# Mutating a minibinder against an aminoglycoside acetyltransferase

The target is aminoglycoside N(6')-acetyltransferase type 1 from Pseudovibrio.

Target sequence: MSEAQSITVRMRALTVSDMPLLHEWLNQPHLRPFYEREPSTLKQVTERYACRISSNHPTNCLIAELNGAPFGYLQWYLNRAFPEYGTDTIGITAGVSFDYYIGDPASLGQQLGSVMLNAAVEHVKPLVCAEDQFFCVGHRPENASALHCSQHAGFRYCKDFTEDGLPHELYVRDEKT

Starting binder: MVEKTLTLPQKIPAEELAQELLEATEDVDDDEEIKQVFEKVAQAFPENPGEETVEVTLNLTIN

In silico complex, binder last:
């Protein structure tokens, strides 16, 4: 008699030991057009992320794991911690913004973007005050895969915005009670 | 080939550990060698960090 297999999704803090993993992911062909335009060295990746793993940095960096296997990266921050973005760009001062990607190419096409977003919302909810339980993610309009993941994770279109001269669509998920 | 020994507090903050690793590998160019350093140092830390230090000896290829 076989036992039922359990599936565990975990969001955990980024650590120094993860730098080789981020280096591998950010040099993957599916990510380079969006996040790393040039091949990066391990030292360059480590330098970029070293300050973000400090307890004092307003950006919170997470690794997403499926049954203990890392598959993605997500960062979150309070919109008020970055007023040029939260207030001036998206016009939503109370709330949380996500930026994320699927790192492992074997995990592409498996709806893991929406799995990660759901896990991230549940991870963040106990860490922020009630007025901030409003979750935001921005996408380029041509990124159909990211739009589908957001919709499947219960995010809905909110508005268009411009960042760095490029059109974006803001998707939101309201978890305020 | 250069030998370096790192003596690190078991409770070292993560940003300080990253800086120690960057300094220790300053003259190393090979990403695979740097990855092996990160892995070796990570493996030296106990699961339950205490007030003591850990010592890690590195043998590095310098360009």
């Amino acid at each position: 008699m076989s036992e039922a297999q359990s599936i565990t999704v975990r969001m955990r803090a980024l650590t120094v030991s993860d730098m080789p993993l981020l280096h591998e992911w950010l040099n993957q062909p599916h990510l380079r057009p969006f996040y790393e335009r040039e091949p990066s060295t391990l030292k360059q990746v480590t330098e970029r992320y070293a300050c973000r793993i400090s307890s004092n940095h307003p950006t919170n960096c997470l690794i997403a794991e499926l049954n203990g296997a890392p598959f993605g990266y997500l960062q979150w921050y309070l919109n008020r911690a970055f007023p040029e973005y939260g207030t001036d760009t998206i016009g939503i001062t109370a709330g949380v913004s996500f930026d994320y990607y699927i790192g492992d190419p074997a995990s592409l096409g498996q709806q893991l973007g929406s799995v990660m977003l759901n896990a991230a919302v549940e991870h963040v909810k106990p860490l922020v005050c009630a007025e901030d339980q409003f979750f935001c993610v921005g996408h380029r309009p041509e990124n159909a895969s990211a739009l589908h993941c957001s919709q499947h994770a219960g995010f809905r279109y909110c508005k268009d915005f411009t960042e760095d001269g490029l059109p974006h669509e803001l998707y939101v998920r309201d978890e305020k009670t | 080939m250069v030998e370096k020994t790192l003596t690190l507090p078991q409770k070292i903050p993560a940003e300080e550990l990253a800086q120690e690793l960057l300094e220790a590998t300053e003259d190393v160019d090979d990403d695979e060698e740097i990855k092996q350093v990160f892995e070796k140092v990570a493996q030296a830390f106990p699961e339950n960090p205490g007030e003591e230090t850990v010592e890690v000896t590195l043998n590095l290829t310098i360009n």

Every structure and every effect on binding described here is a model's prediction, not a measurement.

## L22T+E26Y+F38V

Binder L22 rests against target K43, T46 and E47, E26 hydrogen-bonds through its backbone to K43, and F38 covers target V16, M19, P20 and T46. The mutant is computed to be strongly unfavorable, with no reliable placement on the target. Shrinking two hydrophobic side chains together may remove too much nonpolar surface.

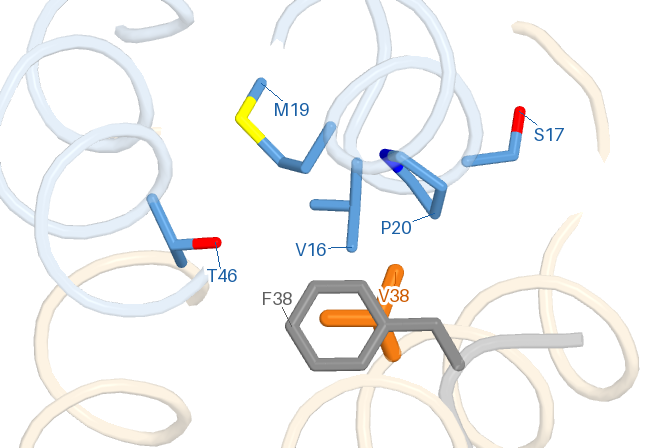
F38V near target V16, M19, P20 and T46; in close-ups, old side chains are gray, new ones orange and target residues blue. Each close-up shows one of several predicted models, with close polar atoms joined by dashes; the text counts only contacts that most of the models share.

## V28D+D31I+K35I

The binder's V28 backbone bonds to target K43, and K35 touches target P20. Binder D31 meets target H23, T41 and L42, hydrogen-bonding to the L42 backbone. By the model, this mutant is far less likely to bind, and its position is uncertain. Isoleucine cannot reproduce aspartate's hydrogen bond, which is one plausible cause.

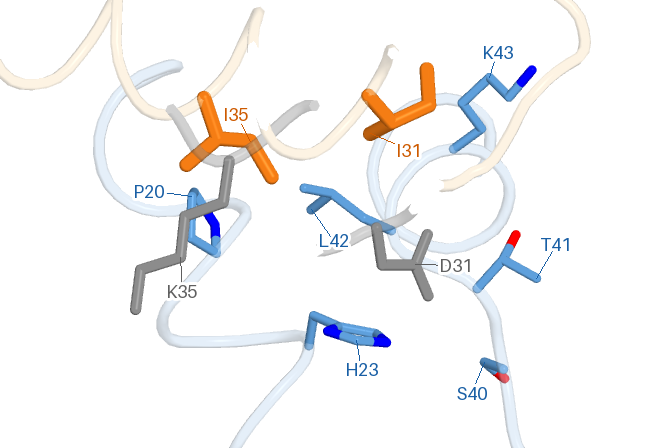
D31I+K35I, overlaid on the earlier pose, near target P20, H23, T41 and L42.

## A14Q+Q19R+A44S

Binder A14 touches target I53, Q19 grazes target A50, and A44 has no lasting contact. The combination is computed to be favorable and becomes the current lead. Q14 reaches target T15, V16 and I53 and hydrogen-bonds to the V16 backbone, while R19 only brushes target A50 and C51. Glutamine's reach and amide group offer the likeliest explanation, though its effect is not isolated.

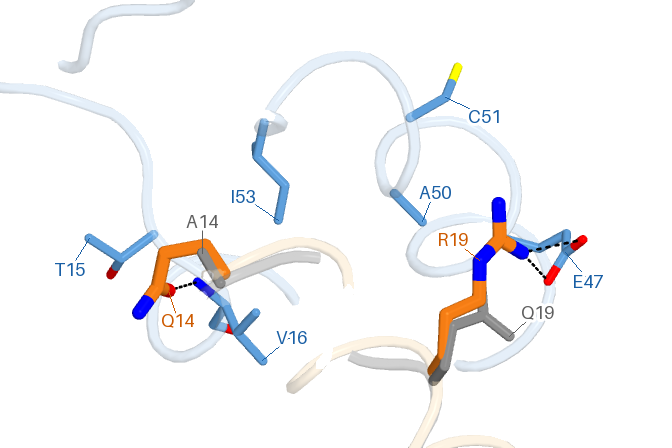
A14Q+Q19R near target T15, V16, A50, C51 and I53.

## L21Y+I34V

Binder L21 grazes target V16, and I34 lies against target L42 and K43. The model finds binding much less likely than for the current lead and settles on no arrangement. A bulky tyrosine could crowd the binder's first helix, or valine could leave a gap.

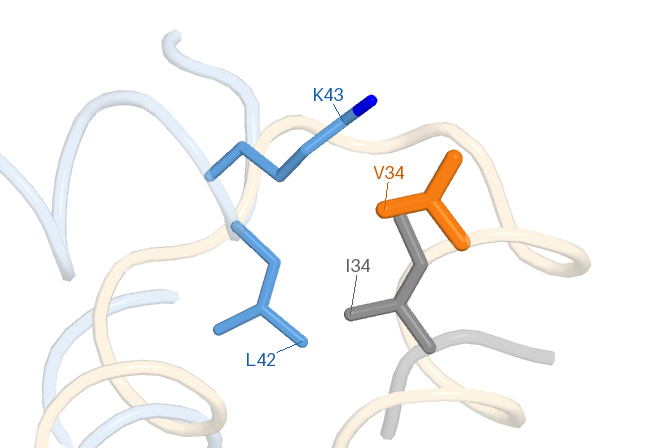
I34V, overlaid on the earlier pose, beside target L42 and K43.

## R19E+L22Q+T25W

Binder R19 skims target A50 and C51, L22 contacts target K43, T46 and E47, and the T25 backbone bonds to K43. These mutations are computed to be highly unfavorable, leaving no dependable complex. Polar glutamine may replace leucine poorly, although the reversed charge or large tryptophan could also be responsible.

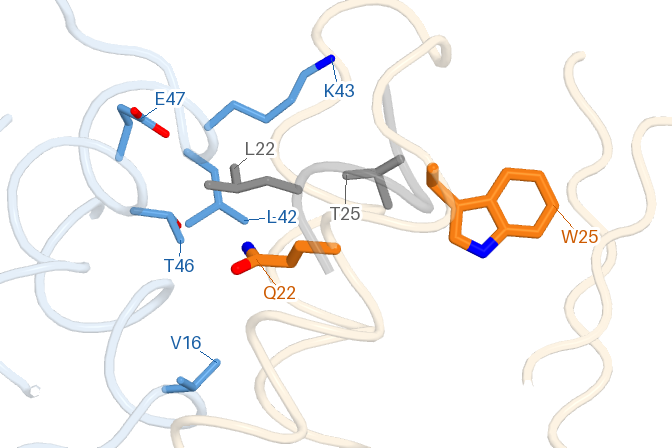
L22Q+T25W, overlaid on the earlier pose, near target K43, T46 and E47.

## Q14F+L17D

Binder Q14 hydrogen-bonds to the backbone of target V16, and L17 touches the same valine. Binding becomes far less likely, by the model, which cannot place the mutant with confidence. Phenylalanine lacks the amide, and aspartate would put a charge against a nonpolar side chain.

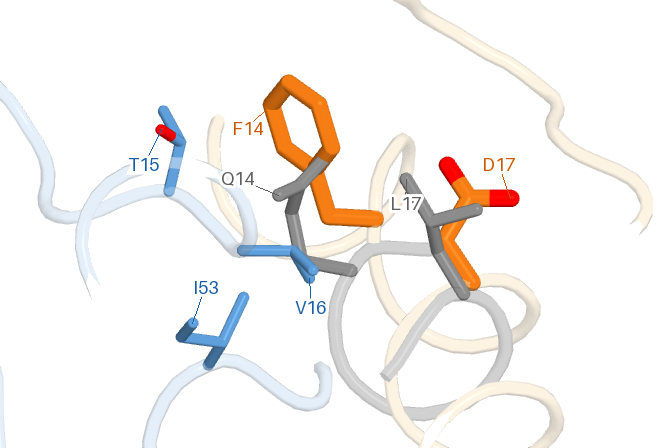
Q14F+L17D near target T15, V16 and I53.

## G50D+I62P

Neither binder G50 nor I62, both in loops, keeps contact with the target. The pair is computed to be favorable and joins the current lead. The new residues also stay off the interface, so contacts do not explain the gain; stiffer loops are one possibility.

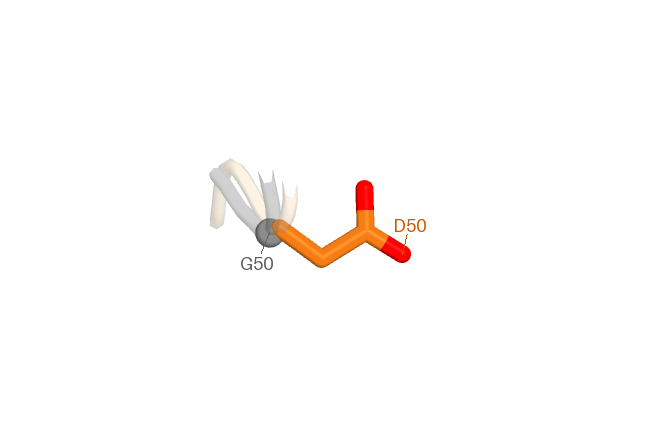
G50D, with no target residue close enough to draw.

## Q14Y+L17V+V28Y

Binder Q14 and L17 both meet target V16, while the V28 backbone bonds to target K43. This mutant is much less likely to bind, by the model, and has no well-defined position. As with Q14F+L17D, a ring displaces the amide and leucine is lost, so both may disturb the fit around target V16.

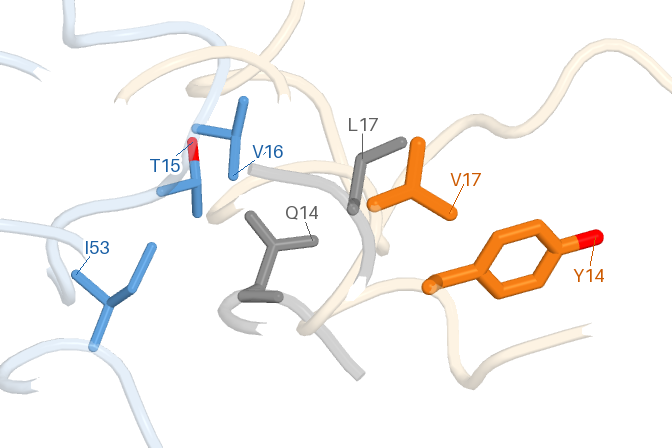
Q14Y+L17V, overlaid on the earlier pose, near target T15, V16 and I53.

## E20A+I34V+E47D

Binder E20 and E47 lie outside the interface, whereas I34 contacts target L42 and K43. The computed effect is roughly neutral, and the current lead stays. V34 keeps both partners, though binder F38 loses target P20. Valine appears adequate here, which casts suspicion on tyrosine in L21Y+I34V.

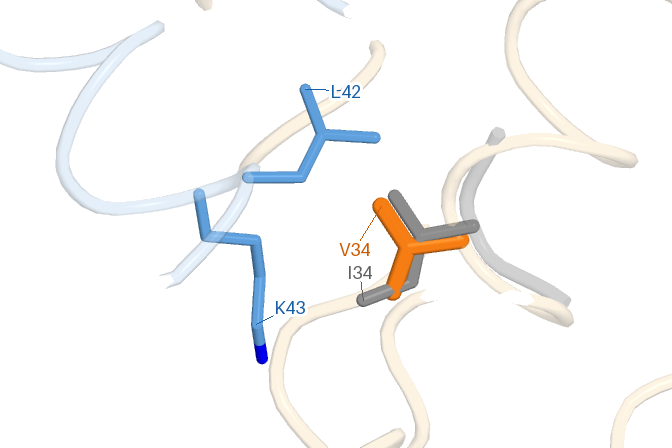
I34V beside target L42 and K43.

## L21I+I34V+T57V

Binder L21 brushes target V16, I34 meets target L42 and K43, and T57 sits apart on a strand. By the model, binding is about as likely as before, so nothing is adopted. I21 and V34 preserve their contacts, and binder F38 gains target L42. Similar aliphatic shapes seem interchangeable at these positions.

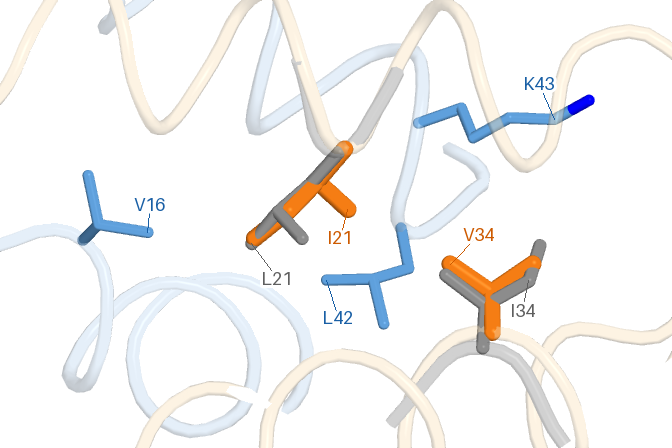
L21I+I34V near target V16, L42 and K43.

## R19I+I34Y

Binder R19 lightly touches target A50 and C51, and I34 adjoins target L42 and K43. The result is computed to be very unfavorable. I19 loses contact, while Y34 retains its partners. Despite gains at binder A18 and F38, binder E15, L22 and D31 lose contact with target A50, K43 and L42, respectively. The larger ring may wedge its neighbors away.

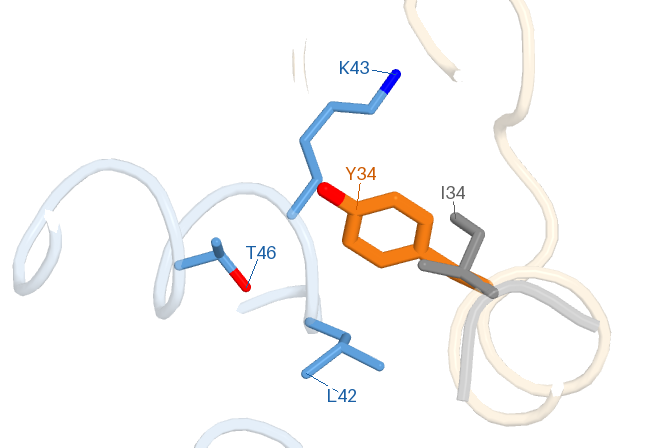
I34Y near target L42, K43 and T46.

## Q14A+A18L+L22Y

Binder Q14 bonds to target V16, A18 skims target V16, T46, A50 and I53, and L22 lies over target K43, T46 and E47. The model makes binding far less likely and yields no trustworthy complex. Alanine gives up the hydrogen bond, while the two larger residues probably crowd a close approach between helices.

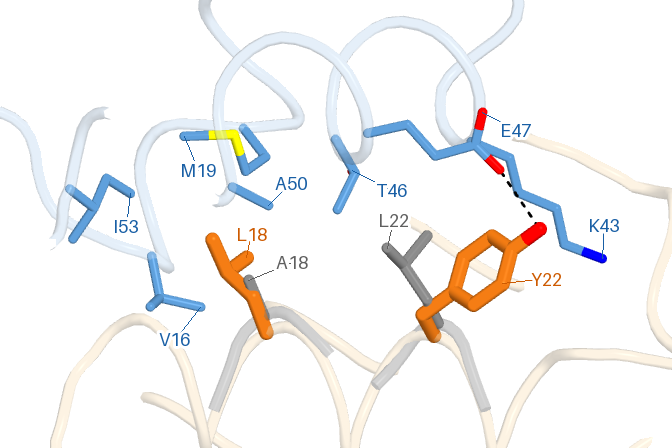
A18L+L22Y near target V16, K43, T46, E47 and A50.

## P46K+N59Q+N63S

Binder P46 ends the second helix, N59 lies on a strand and N63 closes the chain, none in sustained contact with the target. Their replacement is computed to be favorable, making this the current lead. The new residues remain outside the interface, so any benefit is presumably indirect, perhaps through the binder's fold.

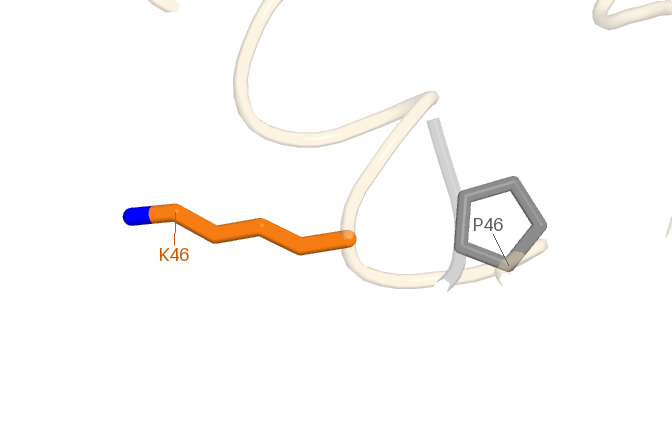
P46K, with no target residue near enough to show.

## V28I+F38T

The binder's V28 backbone bonds to target K43, and F38 spans target V16, M19, P20 and T46. Predicted binding is essentially unchanged, and the current lead is kept. I28 preserves the bond, as a backbone interaction allows, while T38 touches only target V16 and P20. The ring thus seems dispensable here, unless I28 compensates.

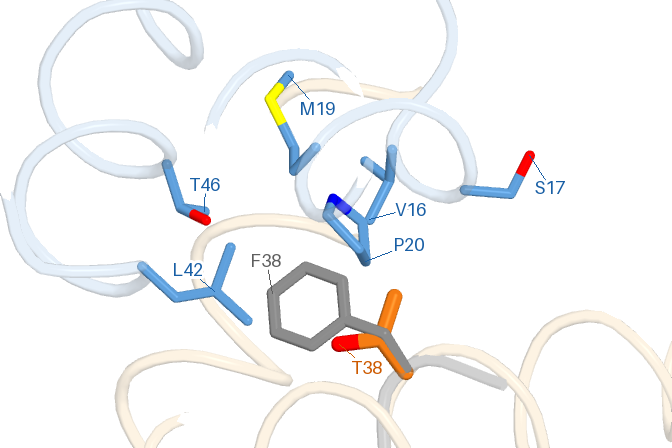
F38T near target V16, M19, P20 and T46.

## Q14S+E15D+E26M

Binder Q14 contacts target T15, V16 and I53, E15 touches target A50 and hydrogen-bonds to S54, and the E26 backbone bonds to target K43. The mutant is computed to be unfavorable. S14 keeps the hydrogen bond to target V16 but loses T15, and D15 touches target I53 and S54 without a hydrogen bond. M26 retains its backbone bond, so the shorter reach at 14 and 15 is the likelier cause.

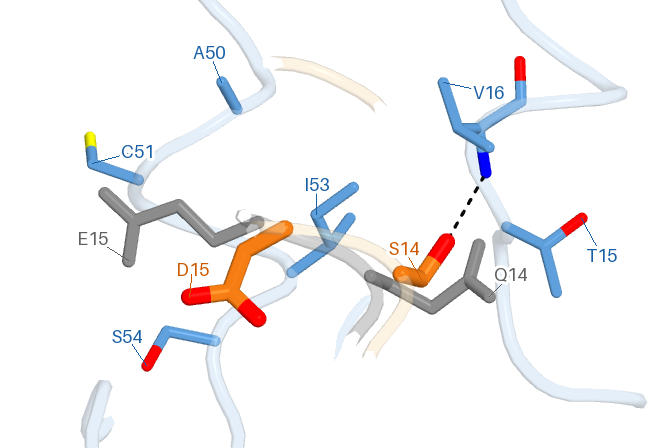
Q14S+E15D near target T15, V16, I53 and S54.

## E26N+K35L+F38T

The binder's E26 backbone bonds to target K43, K35 touches target P20, and F38 covers target V16, M19, P20 and T46. By the model, this combination is much less likely to bind. N26 and L35 keep their contacts, but T38 retains only target P20. Since F38T was tolerated alongside V28I, its companions probably matter, though the contacts hardly explain so large a drop.

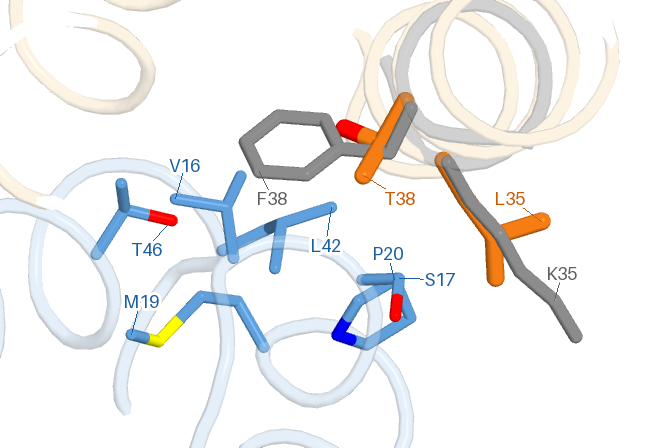
K35L+F38T near target V16, M19, P20 and T46.

## Q14H+A18S+L22I

Binder Q14 bonds to the target's V16 backbone, A18 touches target A50, and L22 meets target K43, T46 and E47. The computed effect is strongly unfavorable. H14 keeps its neighbors but loses the hydrogen bond, S18 still touches target A50, and I22 loses target K43. Either loss could contribute, suggesting that exact side-chain geometry matters.

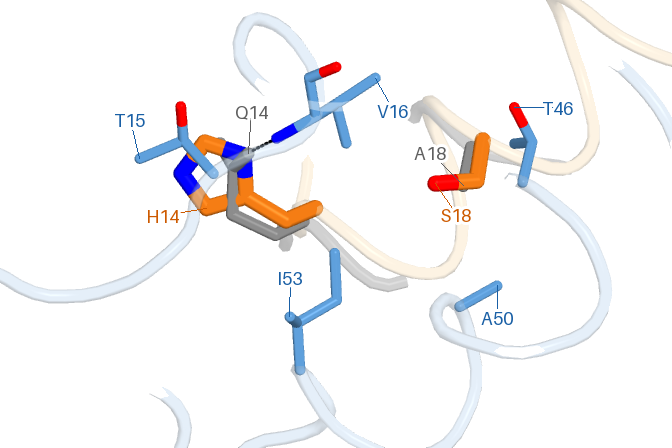
Q14H+A18S near target T15, V16, A50 and I53.

## What the target asks of a binder

The best design carries A14Q+Q19R+A44S, G50D+I62P and P46K+N59Q+N63S. By the model, it is far more likely to bind than the starting binder, and its interface is confidently predicted.

Final binder: MVEKTLTLPQKIPQEELARELLEATEDVDDDEEIKQVFEKVAQSFKENPDEETVEVTLQLTPS

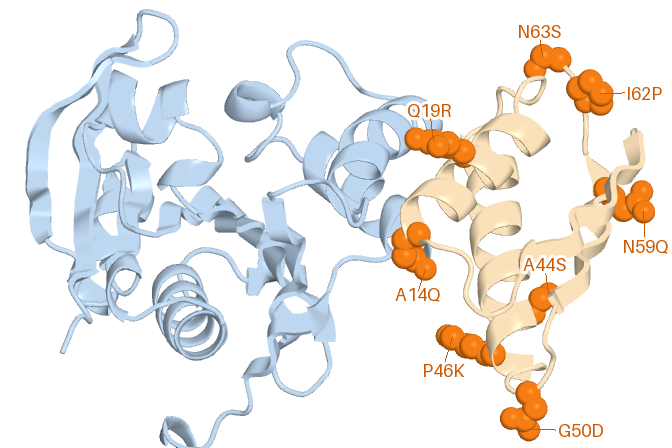
The final complex, with the target pale blue, the binder pale orange and mutated side chains as orange spheres.

On the binder's first helix, the predictions favor long polar side chains at Q14 and E15, which hydrogen-bond to the target's V16 backbone and S54. They also favor leucine at 17 against target V16, a small residue at 18 against target A50, and leucine at 22 across target K43, T46 and E47.

Target K43 is held by the backbones of binder T25, E26 and V28 and by a salt bridge from D29. On the second helix, the predictions favor D31 for its bond to the target's L42 backbone, and isoleucine or valine at 34. Binder K35 and F38 cover the patch around target P20, where threonine at 38 is tolerated in only one of two combinations.

The predictions discourage aromatic rings at binder positions 14, 21, 22 and 34, added bulk at 18, and shortening Q14 and E15 together. Because every mutant combines mutations, these preferences are inferences. Positions outside the interface also deserve attention, since predicted binding improves twice through such changes alone.